# Nanobody design against TonB

Target, the bacterial energy transducer TonB: MLLGHLEQHRRYPRGAERLRQQGVAYVRFAVDRQGNARNIRIGQSSGHPLLDAETLETVRRGSPVPAPPPEIGGDPVEVMVPVAFFIRRR

Starting nanobody, numbered sequentially along the chain: QVQLQESGGGLVQAGGSLRLSCAASGSSGIPYSMGWYRQAPGKQREFVAISIPERDFYAGSVKGRFTISRDNAKNTVYLQMNSLEPEDTAVYYCNVLVGLKLYWGQGTQVTVSA

This is the structural model for those sequences.
Amino acid sequence: MLLGHLEQHRRYPRGAERLRQQGVAYVRFAVDRQGNARNIRIGQSSGHPLLDAETLETVRRGSPVPAPPPEIGGDPVEVMVPVAFFIRRR
Amino acid sequence: QVQLQESGGGLVQAGGSLRLSCAASGSSGIPYSMGWYRQAPGKQREFVAISIPERDFYAGSVKGRFTISRDNAKNTVYLQMNSLEPEDTAVYYCNVLVGLKLYWGQGTQVTVSA
């Protein structure tokens, strides 16, 4: 699952954590048949520039991502996925 | 285009429970993600919970009290809200991601009295 893969590469920005910023950034990018992520940009802002910037870096660090399954046609395949940031109570 | 209809809001005393529903219609595809946001008077809309096919995420303030679930056959997402607090008072909006477009509902009011 692409989102699970991206979660492994997500880091909570230090500045956003100190400010207790939370939210979901929706990131849009193209995935080729080898899983390379290209044209990475924010589709819907989280409302927090630090979280948006980390979202972009999460996709870059996580490339190559899981390749699109064969039943999803196209090369590259455009996707948009949510990247969530939340503060744990513990 | 996709139409979203929230329901299940209302007035409840602190400690009570409510279940929100949001049905998506007008789309030929299953939403990739379905989620809930809320907006209290005078505040910005904030994330509450989001569900993707195999995983759910919650804002820290609601984790352990709220449960998101979905019925893909009906394109419907639910939010079970337990142990409600006055600070949960807000208009709750659902959203869904279908393809490359994010759709929003009109909202349902939740009011939690002390």

All structures and binding changes here come from computer predictions, not measurements.

## CDR2 and its partners in helix, strand and loop

As far as predicted binding goes, tyrosine in place of the binder's Pro53 is beneficial. The starting nanobody has no reliable placement on TonB, whereas this variant docks with Tyr53 against the target's Met1. The aromatic ring may supply a packing surface that proline lacks. This design becomes the incumbent, the best so far and the base for the next trial.

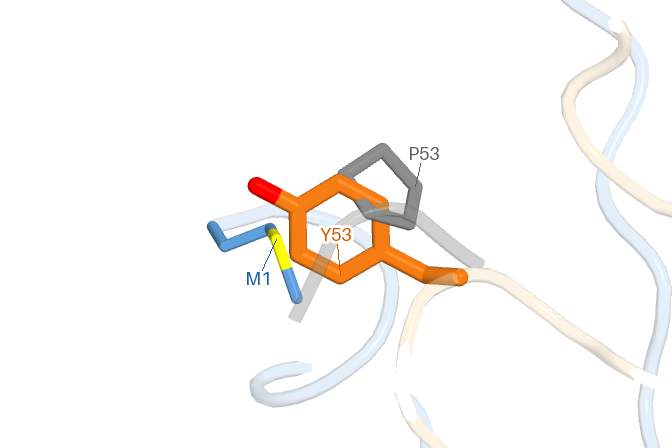
Tyrosine in place of Pro53 near the target's Met1, with the old side chain gray, the new one orange and target residues blue. The close-ups each come from a single predicted structure, whose polar contacts are dashed; a bond that most other predictions lack is treated as absent in the text.

With lysine in place of Arg55, leucine in place of Phe57 and tyrosine in place of Lys101, the complex is predicted to form far less readily. In the incumbent, Arg55 makes a salt bridge to the target's helical Glu7, Phe57 rests on TonB's Ala84 and Phe86, and Lys101 only grazes its Met80. The variant has no dependable pose, and the three mutations cannot be judged separately.

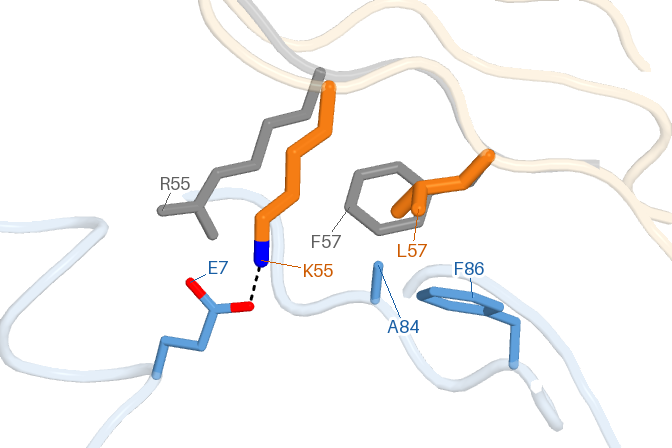
Leucine in place of Phe57 and lysine in place of Arg55, with the target's Glu7, Ala84 and Phe86.

After tyrosine goes in place of Arg55 alone, the modelled interface is less stable. The salt bridge to TonB's Glu7 disappears, and the uncharged ring finds no lasting partner. This suggests that the charge pair contributes, and Arg55 stays.

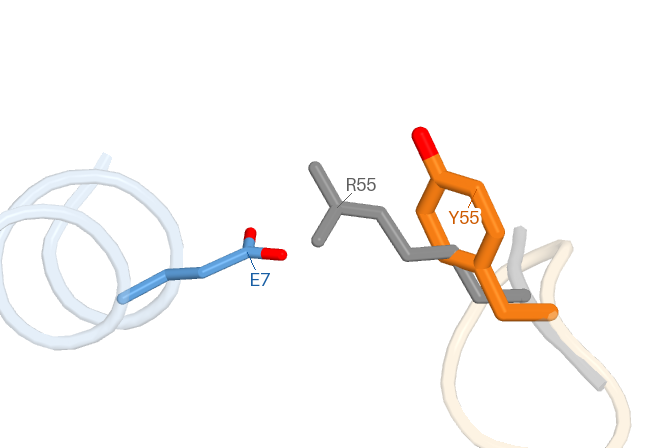
Tyrosine in place of Arg55, with the target's Glu7.

The next trial puts glutamate in place of Ile50 and is predicted to be far worse than the incumbent. Ile50 lies against Val24 on a target strand, and without it the binder cannot be placed with confidence. A carboxylate probably pays heavily for shedding water beside this nonpolar side chain.

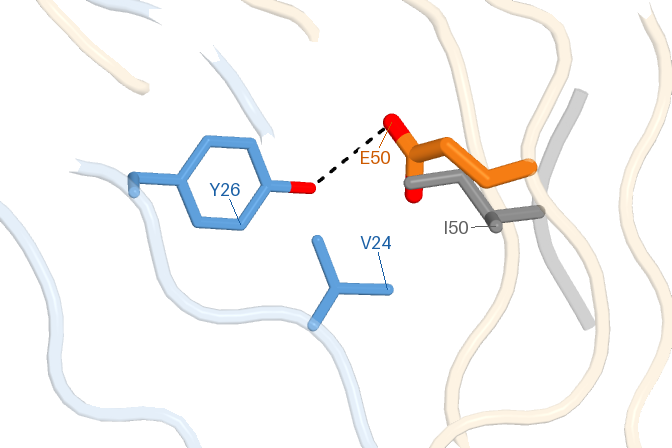
Glutamate in place of Ile50, with the target's Val24 and Tyr26.

## CDR1, CDR3 and the strand surface

Tryptophan in place of Tyr32 and aspartate in place of Leu97 leave the nanobody a much weaker predicted binder. Tyr32 had touched the target's Leu3 and Pro82, and Leu97 its Tyr26 and Met80, but no convincing pose remains. Either the larger ring or a charge on a hydrophobic patch could be responsible.

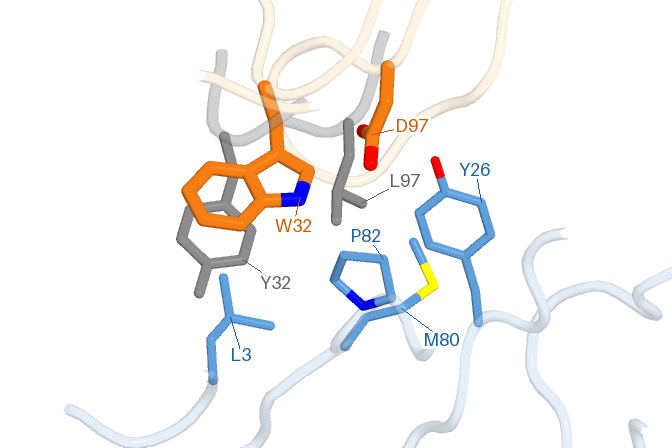
Tryptophan in place of Tyr32 and aspartate in place of Leu97, with the target's Leu3, Tyr26, Met80 and Pro82.

The variant with glycine in place of Tyr32 and valine in place of Leu100 is predicted to bind far better. Gly32 gives up the tyrosine's contacts, while Val100 keeps leucine's packing on the target's Arg28, Glu78 and Val79 and adds Met80. Elsewhere, the binder's Ser33 gains a hydrogen bond to TonB's Tyr26, and its Phe47 leaves TonB's Val24. Less bulk may let the loops settle against the strands, though neither mutation can take sole credit. Both are carried forward in the new incumbent.

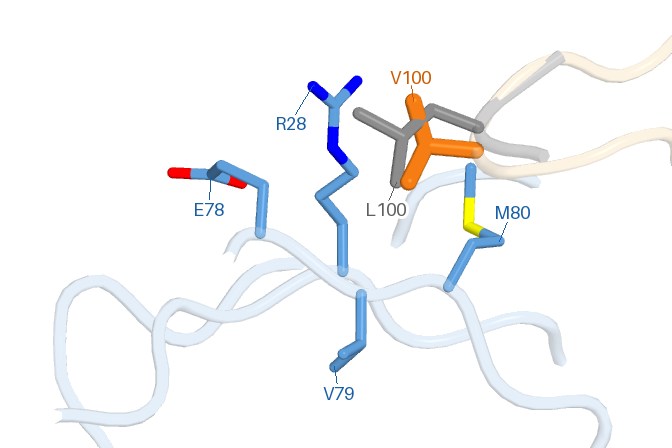
Valine in place of Leu100, with the target's Arg28, Glu78, Val79 and Met80.

For predicted binding, phenylalanine in place of Ser33 with tryptophan in place of both Phe57 and Val100 is strongly detrimental. The pose shifts. Phe33 packs on the target's Tyr26 and Pro82 but lacks serine's hydrogen bond, Trp57 keeps only Phe86, and Trp100 moves to a patch that includes Val31, Pro66 to Pro69 and Ile72. The binder's Tyr37 now bonds to Tyr26, but Arg55 loses its salt bridge, Tyr53 leaves TonB's Leu3, and Ile50 trades Val24 for Phe86. The large rings seem to gain contacts at the expense of the original fit.

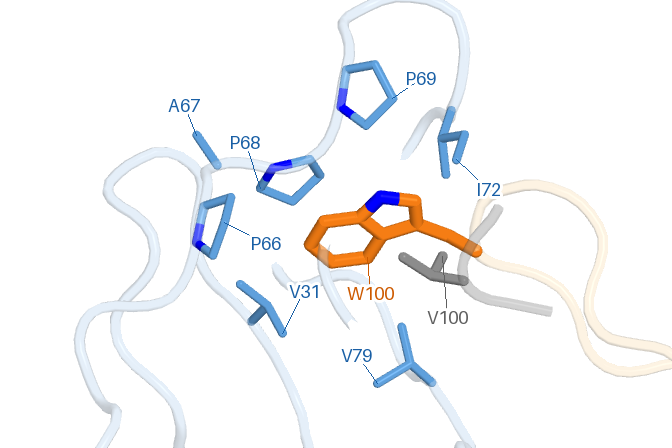
Tryptophan in place of Val100, with the old binder laid onto the new pose and the target's Val31, Pro66 to Pro69, Ile72 and Val79 drawn.

## The helix contacts and the strands at Gln44 and Arg28

With glutamate in place of Tyr53 and tyrosine in place of both Arg55 and Asn95, the complex is expected to form much less readily. The incumbent uses these positions to pack on the target's Met1 and Leu3, pair with Glu7 and hydrogen-bond to Gln44. The variant has no settled pose. Tyr55 has already proved costly alone, and an acid at 53 plausibly suits its nonpolar partners poorly.

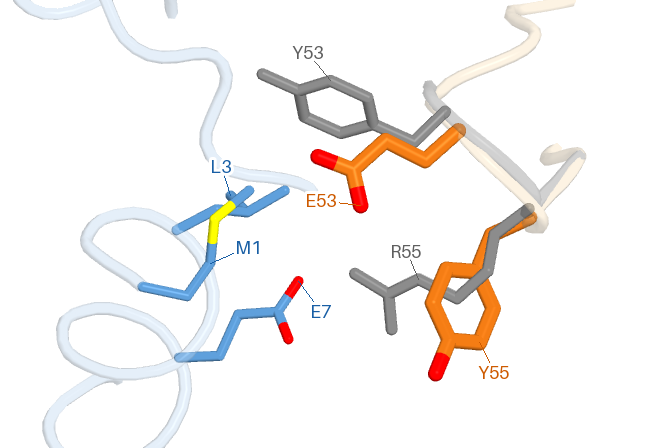
Glutamate in place of Tyr53 and tyrosine in place of Arg55, laid onto the earlier design's pose, with the target's Met1, Leu3 and Glu7.

After histidine goes in place of Arg55 and glutamate in place of Val100, the computed interface is far less stable. In a shifted pose, Glu100 forms a salt bridge and a backbone hydrogen bond with the target's Arg28 but loses Met80. His55, shorter than arginine and mostly neutral, no longer holds Glu7. The new charge pair apparently cannot make up for these changes.

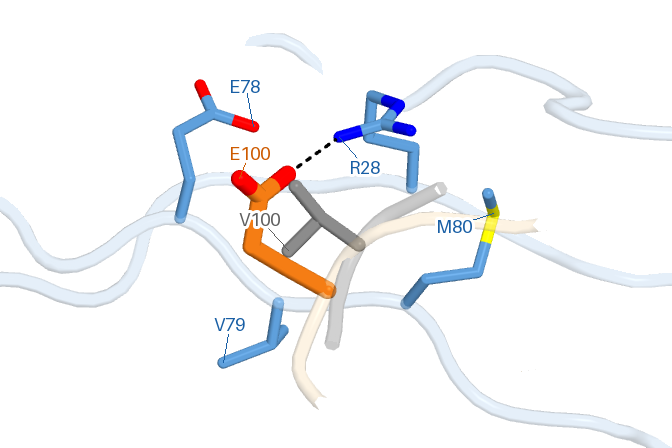
Glutamate in place of Val100, with the target's Arg28, Glu78, Val79 and Met80.

A trial of leucine in place of Phe57, lysine in place of Tyr58 and valine in place of Asn95 is predicted to fall far below the incumbent. Leu57 still meets the target's Ala84 and Phe86, and position 58 still only brushes Phe86. Valine, however, cannot reproduce asparagine's hydrogen bond to TonB's Gln44, and the binder's Ser33 loses its bond to Tyr26 as the pose moves. Those losses may outweigh new packing by Ile52 on the target's Leu3 and Leu102 on its Met80.

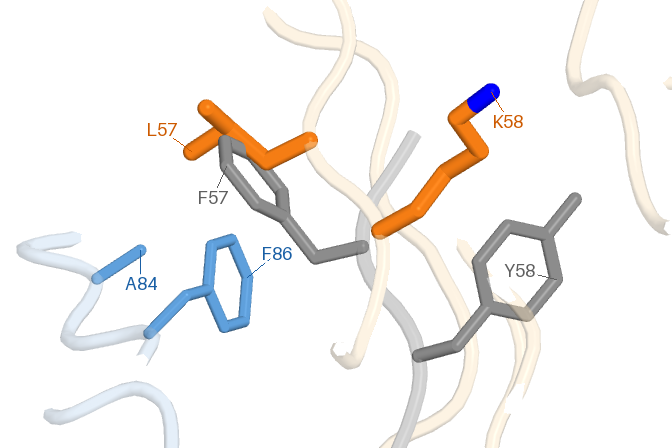
Leucine in place of Phe57 and lysine in place of Tyr58, with the target's Ala84 and Phe86.

## Packing from Tyr26 to Phe86

Valine in place of Ile52 makes the nanobody a far weaker predicted binder. Both side chains sit on the target's Pro82, so the contacts do not explain the drop. Losing a single carbon may loosen a close fit.

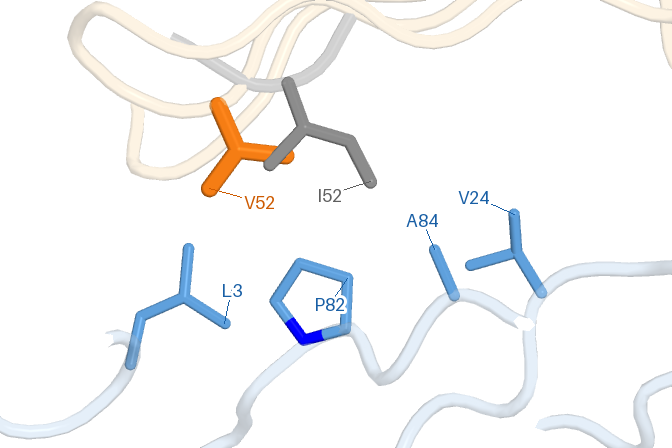
Valine in place of Ile52, with the target's Leu3, Val24, Pro82 and Ala84.

The variant with tryptophan in place of Ser33, histidine in place of Arg55 and tyrosine in place of Leu102 is expected to bind much worse, and its placement is uncertain. In the incumbent, Ser33 and Leu102 both meet the target's Tyr26, and Leu102 also touches Gln44. Bulky rings may crowd that area, while histidine again removes the arginine that pairs with Glu7.

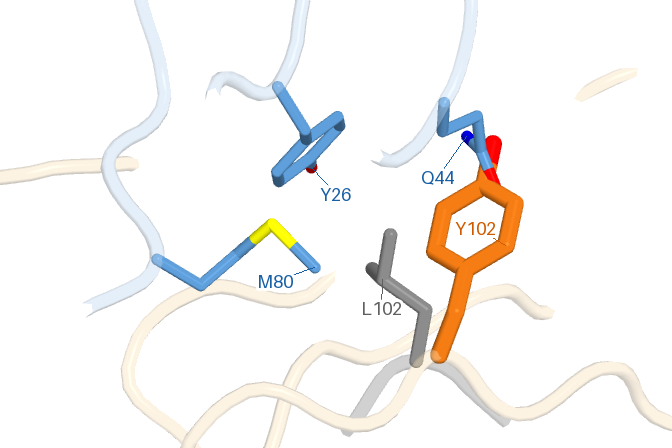
Tyrosine in place of Leu102, laid onto the earlier design's pose, with the target's Tyr26, Gln44 and Met80.

In terms of modelled binding, lysine in place of Arg55 with methionine in place of Phe57 is highly detrimental. Yet Lys55 keeps the salt bridge to TonB's Glu7, Met57 still covers Ala84 and Phe86, and the binder's Phe47 regains the target's Val24. The contacts leave the result unexplained, although arginine's broader charged group or a rigid ring at 57 may matter.

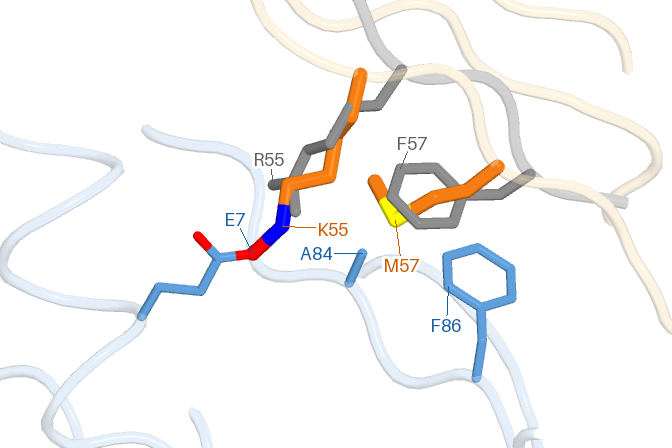
Methionine in place of Phe57 and lysine in place of Arg55, with the target's Glu7, Ala84 and Phe86.

With glycine in place of Val100, the complex is predicted to form far less readily, and no clear pose emerges. Glycine removes the side chain that lay on the target's Arg28, Glu78, Val79 and Met80, and may also make CDR3 too flexible.

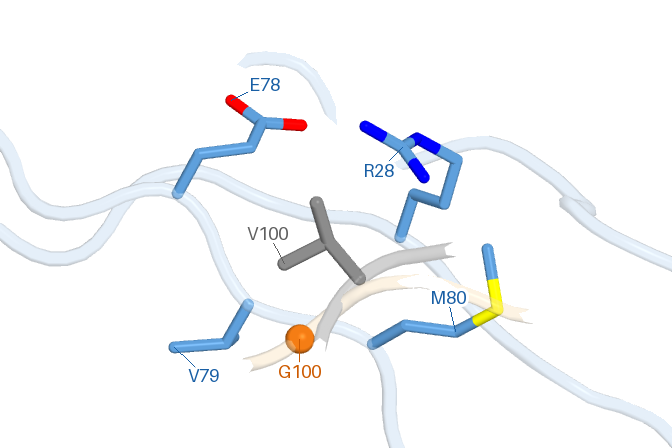
Glycine in place of Val100, with the target's Arg28, Glu78, Val79 and Met80.

After leucine goes in place of Asp56, tyrosine in place of Phe57 and asparagine in place of Lys101, the modelled interface is more stable. Tyr57 keeps an aromatic ring on the target's Ala84 and Phe86, and positions 56 and 101 make no persistent contact before or after. The contacts therefore reveal neither the cause nor the responsible mutation. All three pass into the new incumbent.

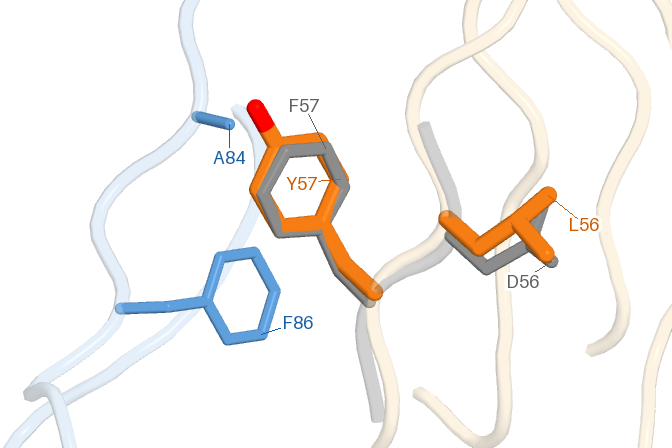
Tyrosine in place of Phe57 and leucine in place of Asp56, with the target's Ala84 and Phe86.

Isoleucine in place of Leu97 is predicted to be far worse than the incumbent. It keeps the target's Tyr26 and Met80 and adds Pro82, but the surrounding hydrogen bonds rearrange. The binder's Ser33 leaves Tyr26, its Asn95 switches from Gln44 to Tyr26, and its Tyr37 also bonds there. Branching closer to the backbone may disturb this network.

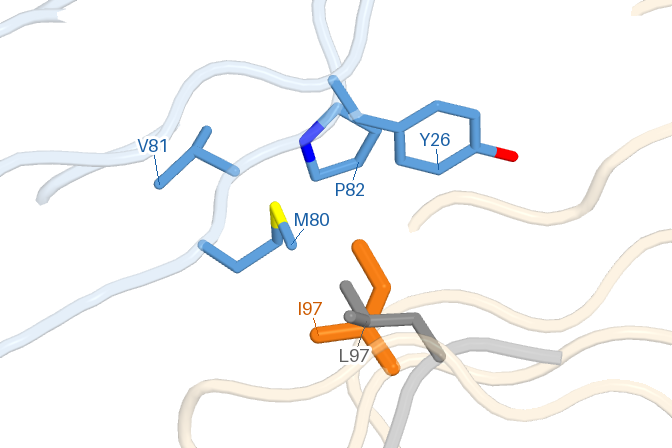
Isoleucine in place of Leu97, with the target's Tyr26, Met80, Val81 and Pro82.

Tyrosine in place of Ile52 and glutamine in place of both Gly99 and Leu102 leave a far weaker predicted binder, with no trustworthy pose. Ile52 had packed on the target's Pro82 and Leu102 on its Tyr26 and Gln44, while Gly99 only skimmed Met80. Added bulk at 52 or 99, or polarity at 102, could each contribute.

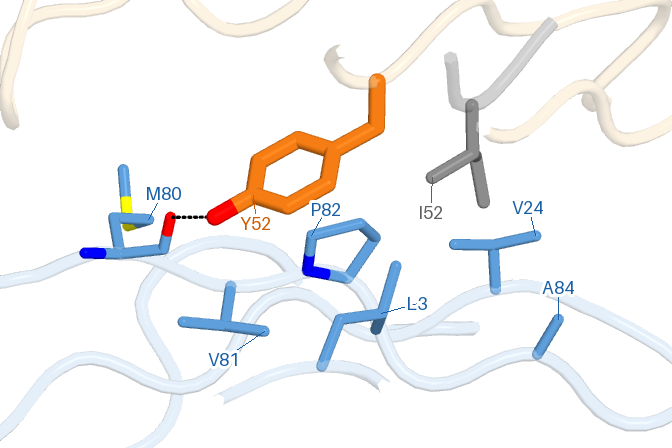
Tyrosine in place of Ile52, with the target's Leu3, Val24, Met80, Val81, Pro82 and Ala84.

## What TonB wants from a binder

The best design carries Gly32, Tyr53, Leu56, Tyr57, Val100 and Asn101. It has a confidently modelled interface and is predicted to bind far better than the start.

Final sequence: QVQLQESGGGLVQAGGSLRLSCAASGSSGIPGSMGWYRQAPGKQREFVAISIYERLYYAGSVKGRFTISRDNAKNTVYLQMNSLEPEDTAVYYCNVLVGVNLYWGQGTQVTVSA

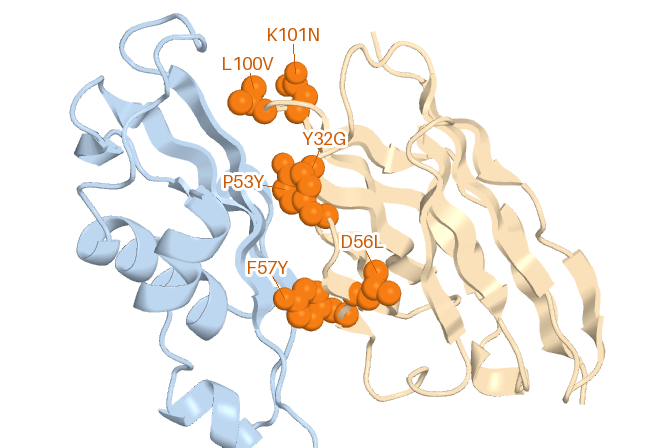
The final complex, with the target pale blue, the binder pale orange and side chains that differ from the start as orange spheres.

The predictions favor closely fitted aliphatic side chains on the target's strands: Ile50 on Val24, Ile52 on Pro82, Leu97 on Tyr26 and Met80, and Val100 on Arg28 and Glu78 to Met80. Single mutations at each of these binder positions are costly, even conservative ones at 52 and 97. Leu102 adds packing on TonB's Tyr26 and Gln44, and the framework's Trp104 also meets Gln44.

Around this core, they favor aromatic rings, with the binder's Tyr53 on the target's Leu3, Tyr57 on Ala84 and Phe86, and Phe47 on Phe86. The preferred polar links join the binder's Arg55 to Glu7, Ser33 to Tyr26 and Asn95 to Gln44, although 33 and 95 are only ever changed alongside other positions.

The predictions argue against an acid at binder position 50, glycine at 100 and replacing Arg55. Less directly, they discourage large rings at 33, 100 and 102, and new contacts that displace the established hydrogen bonds and salt bridge.